# Nanobody variants against YafP

The target is YafP, a putative acetyltransferase from Nostocaceae.

Target sequence: MSEIVKSNIKVRCCLPSDAESVLKVHRAAIHGTASSCYPKEIIQDWASPITPSKIKAFADNTVIGEETRIVAEINGQIVGFGAIVVSNSELRAVYVSPSFGRSGVGTAILQELERLAHERGLSELHLNASLNAEPFYQVNGYINEGFEEHILRSGRKMPSVRMRKKL

Starting nanobody, numbered sequentially along the chain: EVQLVESGGGVVQPGRSLRLSCAASGFTISRYYMHWVRQAPGKGLEWIGNINRFGGTKYNPSLKSLVTISRDDSTNTLYLQMNSLRAEDTAIYYCARESFFSIILGEFDYWGKGTLVTVSS

A model of the two together, with the target as the first chain:
């Protein structure tokens, strides 16, 4: 007896005024979904505290940055965020509030980003998936292209998976 | 382990050109967005530009015609070419690595020590 939640997902362009809500979704998604795959030290580096300067920096980049950013709303509340960089055929982000996991929000964001990418003339998208996100991309047609490690500011090594999809 | 070392600074005359280098070690430079940033005496940080993972570049609009960023993947080195130097280009020049999973443009996790460029007659 599931609610029909997917029918009320609205996807739209990210606005500078969305900055704090997006950063909250980003932080909550990491804490809520990544802890099974990464130690807490990596989680803390990745999901650092939200500060006024971070909110301003995100808002400024929404206007003058090189990313194409979208948000997903349910009942006017931002529950997801996604971004691509058209100039390098790159999917930069898909984050969903853990309270709305498995309600189609992630897929709605990904499908819109892929539509925007195709509209802009891209024939493919590539990304680096966190270990906890890889299954989501695989189900959505992304192919694993290899393992990478990234050295974070703390010196800790964070594994990820390179993935690609032809549009 | 991760290091960024800038070089090539010094005293130059106005109107001349200068090429700065940033040698990276402990990571593969082409897997990150890499940036050049400068700080003039008594001023805040000023973003110059970046180079993305595929070699594409973006520049501060006020500097776009004066600078070129490039990268040599075989030597793991980032470059900044500066032309038509002016006194106001006197600054410490830094290369910086953008944090891998950051959703905030210009959130840097590693910086070089900087190299001083002084433009004077």
């Amino acid at each position: 007896m599931s609610e029909i939640v997917k029918s009320n997902i609205k996807v739209r362009c990210c606005l500078p005024s969305d900055a704090e809500s997006v950063l909250k979704v980003h932080r909550a998604a990491i804490h809520g979904t990544a802890s099974s795959c990464y130690p807490k030290e990596i989680i803390q580096d990745w999901a650092s505290p939200i500060t006024p300067s971070k909110i301003k920096a995100f808002a400024d980049n929404t206007v003058i940055g090189e990313e194409t950013r979208i948000v997903a709303e349910i009942n006017g509340q931002i529950v997801g965020f996604g971004a691509i960089v058209v100039s390098n055929s790159e999917l930069r982000a898909v984050y969903v509030s853990p309270s709305f996991g498995r309600s189609g929000v992630g897929t709605a964001i990904l499908q819109e980003l892929e539509r925007l990418a195709h509209e802009r003339g891209l024939s493919e998208l590539h990304l680096n998936a966190s270990l906890n996100a890889e299954p989501f991309y695989q189900v959505n047609g992304y192919i694993n292209e290899g393992f990478e490690e990234h050295i974070l500011r703390s010196g800790r090594k964070m594994p990820s998976v390179r993935m690609r999809k032809k549009l | 382990e991760v290091q960024l070392v800038e070089s090539g600074g010094g005293v130059v005359q106005p109107g001349r050109s200068l090429r700065l280098s940033c040698a990276a070690s402990g990571f593969t430079i082409s897997r990150y967005y890499m940036h050049w940033v400068r700080q003039a005496p008594g001023k805040g940080l000023e973003w110059i530009g970046n180079i993305n993972r595929f070699g594409g570049t973006k520049y501060n609009p006020s500097l776009k015609s004066l600078v070129t960023i490039s990268r040599d993947d075989s030597t793991n080195t980032l470059y900044l070419q500066m032309n038509s130097l002016r006194a106001e280009d006197t600054a410490i020049y830094y290369c910086a690595r953008e944090s891998f999973f950051s959703i905030i443009l210009g959130e840097f996790d590693y910086w070089g020590k900087g190299t001083l460029v002084t433009v004077s007659s």

Every structure and binding outcome here comes from prediction, and none from measurement.

## The CDR3 loop and CDR1 positions 32 and 33

What does I to W at position 103 of the binder do? Predicted affinity falls. In the starting design, this CDR3 isoleucine rests against target L23, H26, F58 and F81, and its backbone hydrogen-bonds to target R69. The mutant cannot be placed reliably, so excess bulk is only a plausible explanation.

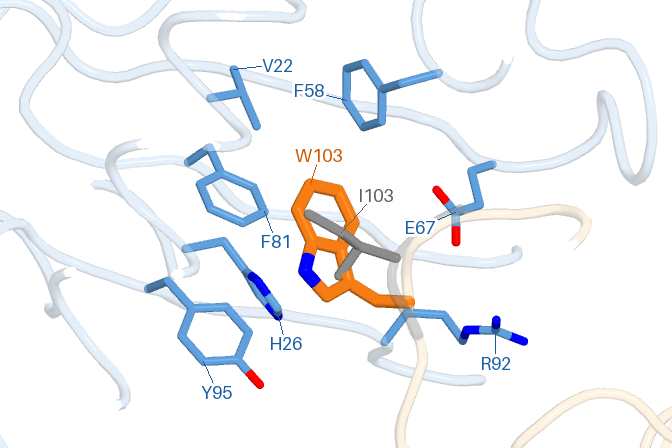
I to W at position 103 near target H26, F58 and F81, with the old side chain gray, the new one orange and target residues blue. These views use one predicted model apiece and draw its polar contacts as dashes; the text goes by what most predictions agree on, which may be fewer bonds.

How does E to A at position 98 fare? It scores below the incumbent, still the starting design. Binder E98 forms a salt bridge with target R92. The mutant's binding geometry is uncertain, but alanine has no charge with which to keep that pairing.

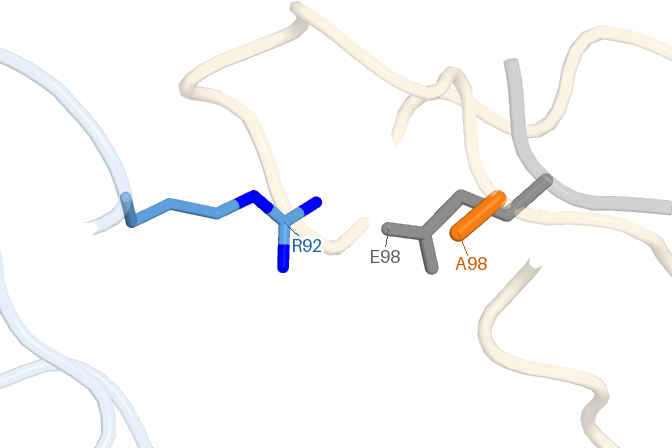
E to A at position 98, beside target R92.

What follows from Y to F at position 32, in CDR1? The replacement is computed to be unfavorable. The tyrosine hydrogen-bonds to target H150, and phenylalanine lacks its hydroxyl. Losing that bond is a likely cause, though no dependable model of the complex confirms it.

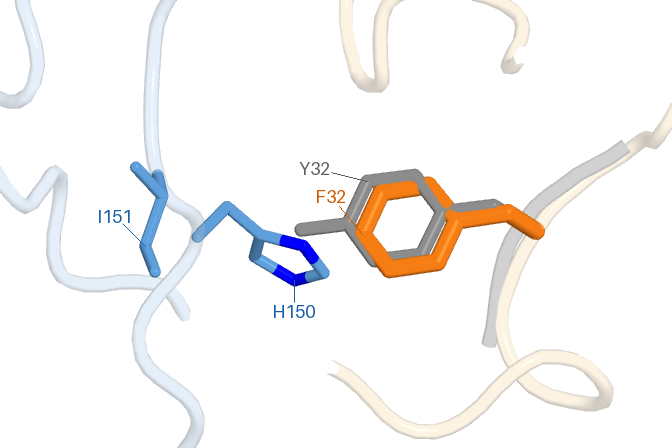
Y to F at position 32, with target H150 and I151.

And S to E at position 102? Predicted affinity decreases. The serine bonds to target R92 through its backbone, which glutamate could also do in principle. With the mutant's placement unresolved, the contacts do not explain the result.

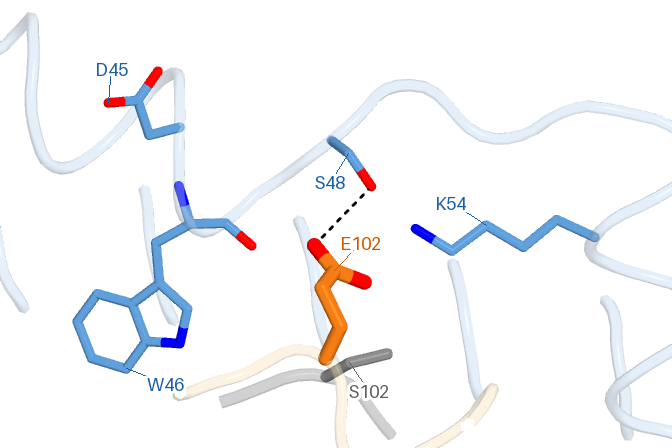
S to E at position 102, with target D45, W46, S48 and K54.

What about Y to E at position 32? Predicted affinity rises sharply, and this mutant becomes the incumbent. Glutamate keeps the hydrogen bond to target H150. Binder F27, W47 and F100 gain contacts with target I151, V63 and M158, respectively, while binder Y110 loses its bond to the backbone of target L152. Taken with the phenylalanine result, this suggests that a polar partner for the histidine matters more than a ring.

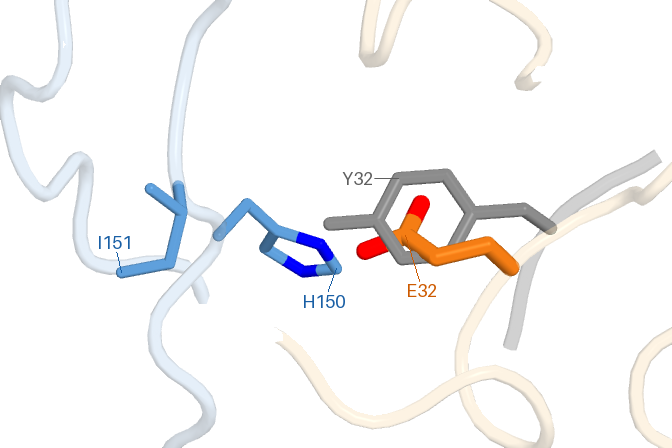
Y to E at position 32, with target H150 and I151.

Next door, what does Y to K at position 33 do? This mutant is expected to be a much weaker binder. The tyrosine lies against target E90 and hydrogen-bonds to both it and target N88. Lysine might seem suited to a glutamate, but it yields no trustworthy bound arrangement. A flexible, charged chain probably cannot reproduce the fit of the ring and its hydroxyl.

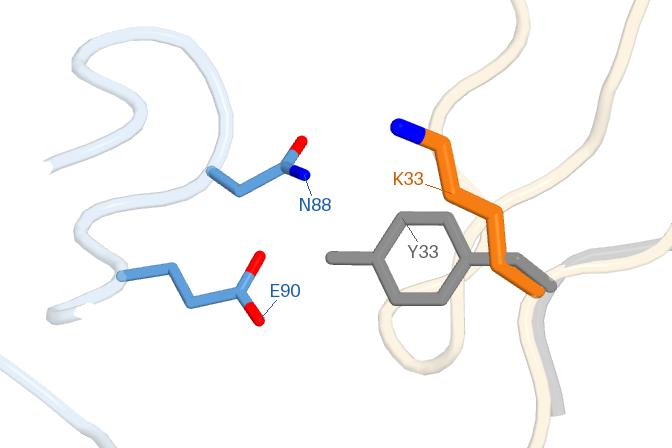
Y to K at position 33, with target N88 and E90.

## CDR2 and the CDR3 contacts at target W46 and R92

How does F to T at position 54 compare? It scores below the incumbent. The ring's contact with target H126 gives way to packing and hydrogen bonds with target N88, and binder E107 gains a salt bridge to target K54. However, binder N52 loses its bond to target N88, binder K58 its salt bridge to target E66, and binder F27 its contact with target I151. The new polar contacts apparently do not repay these losses.

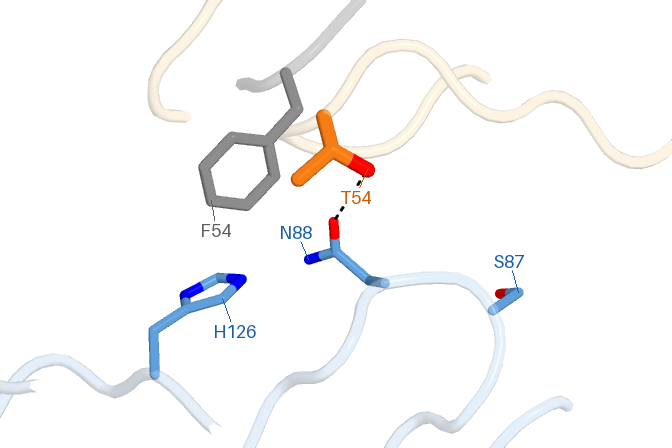
F to T at position 54, with target S87, N88 and H126.

Does F to L at position 101 make a difference? Predicted affinity is about level, so the incumbent stays. Leucine still sits against target W46 and M158 and adds target D45 and L152, although the backbone bond to W46 and some contacts elsewhere disappear. This patch seems to accept either hydrophobic side chain.

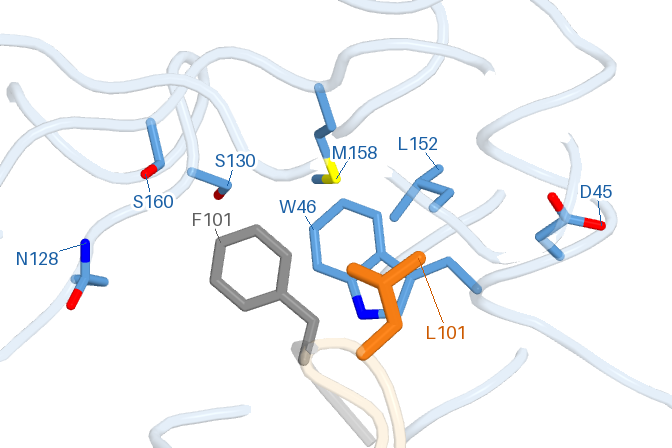
F to L at position 101, among target D45, W46, L152 and M158.

What comes of N to G at position 52? Predicted affinity increases greatly, and G52 joins E32 in the incumbent. The asparagine lies against target N88 and hydrogen-bonds to it, whereas glycine hardly reaches it. Instead, binder F54 gains a backbone bond to N88 and packing against target N88 and L127. Removing the side chain may let CDR2 settle closer to the target.

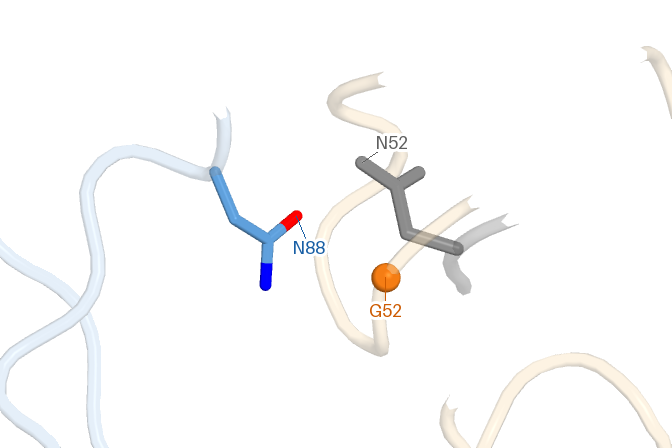
N to G at position 52, beside target N88.

Back in CDR3, how does E to Y at position 98 do? It is computed to be strongly unfavorable. The salt bridge with target R92 becomes a glancing contact. Nearby contacts rearrange, with binder F100 gaining a backbone bond to R92 but leaving target M158. As with alanine, the missing negative charge is the likely problem.

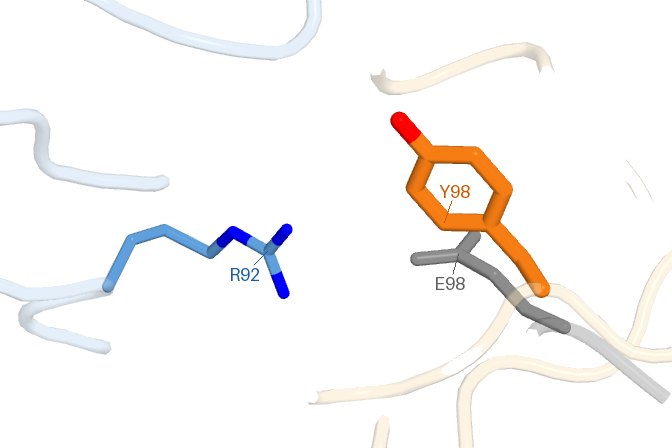
E to Y at position 98, beside target R92.

What is the effect of K to Q at position 58? The mutant scores above the incumbent and takes its place, retaining E32 and G52. Where lysine leans on target E66, glutamine hydrogen-bonds to that residue's backbone and rests on target G65. Binder W47 also reaches G65, and CDR3 gains some contacts while losing others. A neutral amide may be a better match for this loop's exposed backbone.

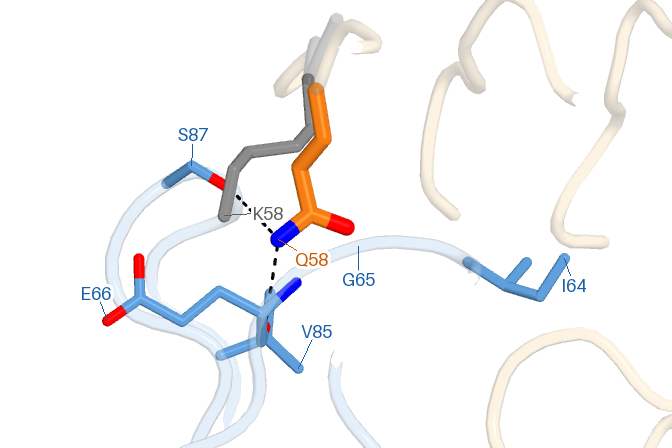
K to Q at position 58, with target I64, G65 and E66.

## Along CDR3 and the edge of CDR1

What happens with D to W at position 109? Predicted affinity falls steeply. Aspartate sits against target R153 and bonds to it through the binder's backbone. Tryptophan touches both target L152 and R153 but loses that bond, and binder F101 loses its backbone bond to target W46. A small acidic residue probably suits the neighboring arginine better than a bulky ring.

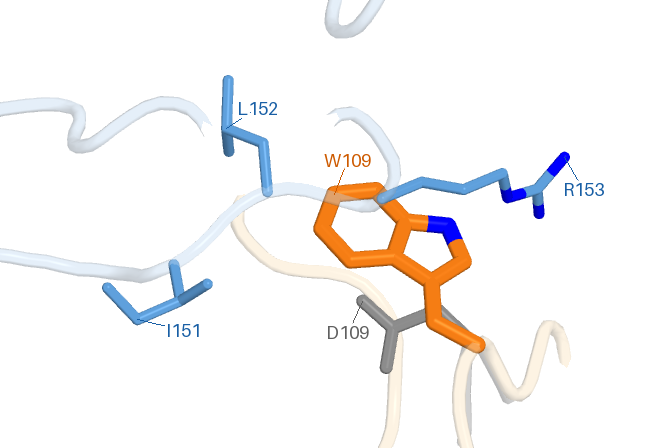
D to W at position 109, with target I151, L152 and R153.

How does I to E at position 103 turn out? A weaker binder is expected. Packing against target H26, F58 and F81 is exchanged for hydrogen bonds to target H26, W46 and Y95 and packing against target R92 and Y95. Binder F101 and S102 also lose their backbone bonds to the target. Placing a charge among aromatic residues may cost more than the new bonds return.

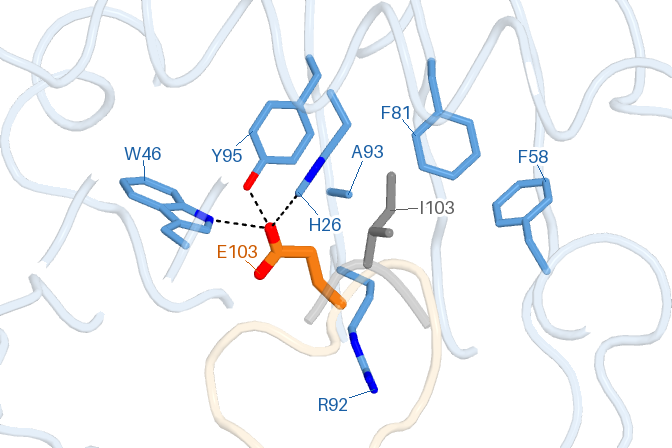
I to E at position 103, among target H26, W46, F58, F81 and Y95.

Does R to Y at position 31 change matters? The mutant scores about even with the incumbent and is not carried forward. Both side chains lie against target E148, suggesting that a positive charge is not essential here.

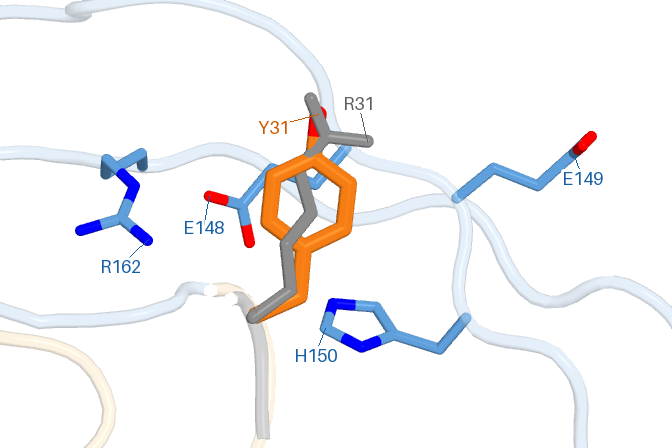
R to Y at position 31, near target E148, E149 and H150.

What of G to Y at position 26? Predicted affinity hardly moves, and glycine stays. Either residue only grazes target I151, so the ring appears to add little to the interface.

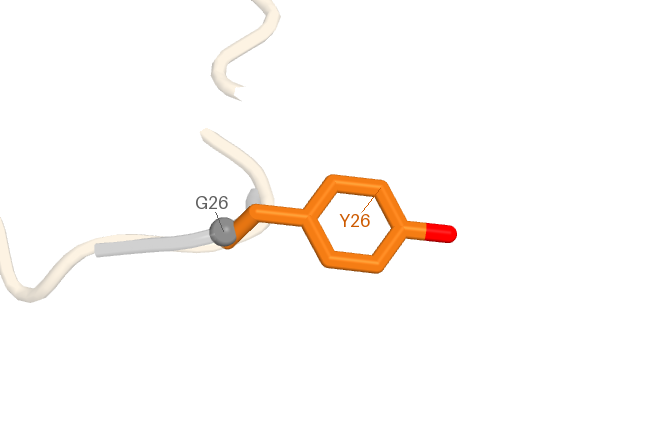
G to Y at position 26, with no target residue near enough to draw.

Where does L to F at position 105 rank? It is computed to be roughly neutral, leaving the incumbent in place. Phenylalanine keeps leucine's contact with target G65 and extends to target E67, V85 and R92. Meanwhile, binder S102 loses its backbone bond to R92, which may cancel the benefit.

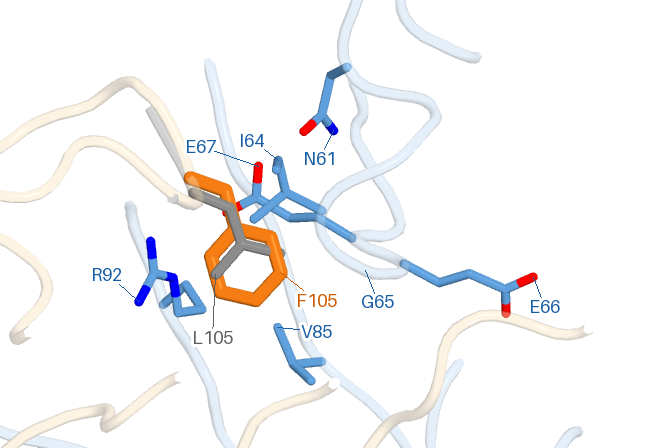
L to F at position 105, with target G65, E67, V85 and R92.

And G to K at position 26? Predicted affinity is essentially unchanged, and the replacement is not kept. Like glycine and tyrosine, lysine scarcely meets target I151, consistent with a position at the margin of the site.

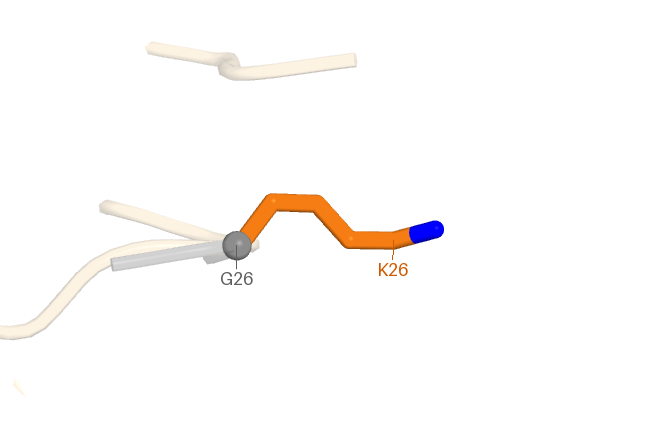
G to K at position 26, with no target residue close enough to show.

What does E to K at position 98 bring? The mutant scores far below the incumbent. The salt bridge to target R92 is replaced by one to target E66, and the nanobody shifts on the target. Binder R53 finds new partners in target N128 and E148, while binder W47 leaves target I64 and G65. Repulsion from R92 may drive the shift, and the new pairings do not appear to compensate.

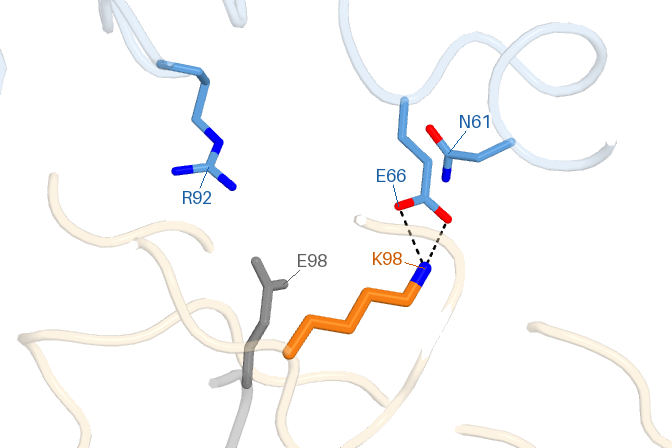
E to K at position 98, with target N61, E66 and R92.

## What the interface favors

The best design of the series combines Y to E at position 32, N to G at position 52 and K to Q at position 58. Its predicted affinity is far above that of the start, and its interface is modelled with confidence.

Its sequence: EVQLVESGGGVVQPGRSLRLSCAASGFTISREYMHWVRQAPGKGLEWIGNIGRFGGTQYNPSLKSLVTISRDDSTNTLYLQMNSLRAEDTAIYYCARESFFSIILGEFDYWGKGTLVTVSS

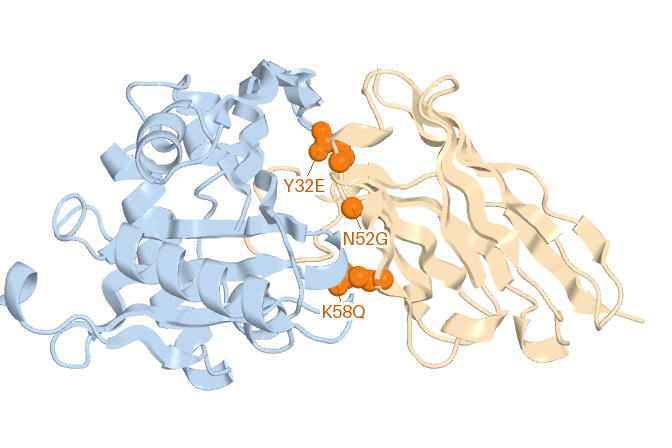
The whole final complex, with the target pale blue, the binder pale orange and the side chains that differ from the start as orange spheres.

The predictions favor an acidic residue at binder position 98, facing target R92, since alanine, tyrosine and lysine all score below glutamate. They also favor binder E32 as a hydrogen-bond partner for target H150, binder Y33 against target N88 and E90, and the small, acidic binder D109 beside target R153.

In CDR2, the preferred combination is glycine at 52, an aromatic ring at 54 and glutamine at 58, which reaches the target's backbone. In CDR3, position 103 does best with a medium-sized hydrophobic residue among target H26, F58 and F81, while 101 and 105 accept either leucine or phenylalanine. Binder positions 26 and 31 are indifferent to the replacements tried.

The predictions argue against tryptophan at binder positions 103 and 109, glutamate at 102 and 103, phenylalanine at 32, lysine at 33 and threonine at 54. They also caution against judging a replacement by its own new contacts, because what its neighbors gain or lose may matter just as much.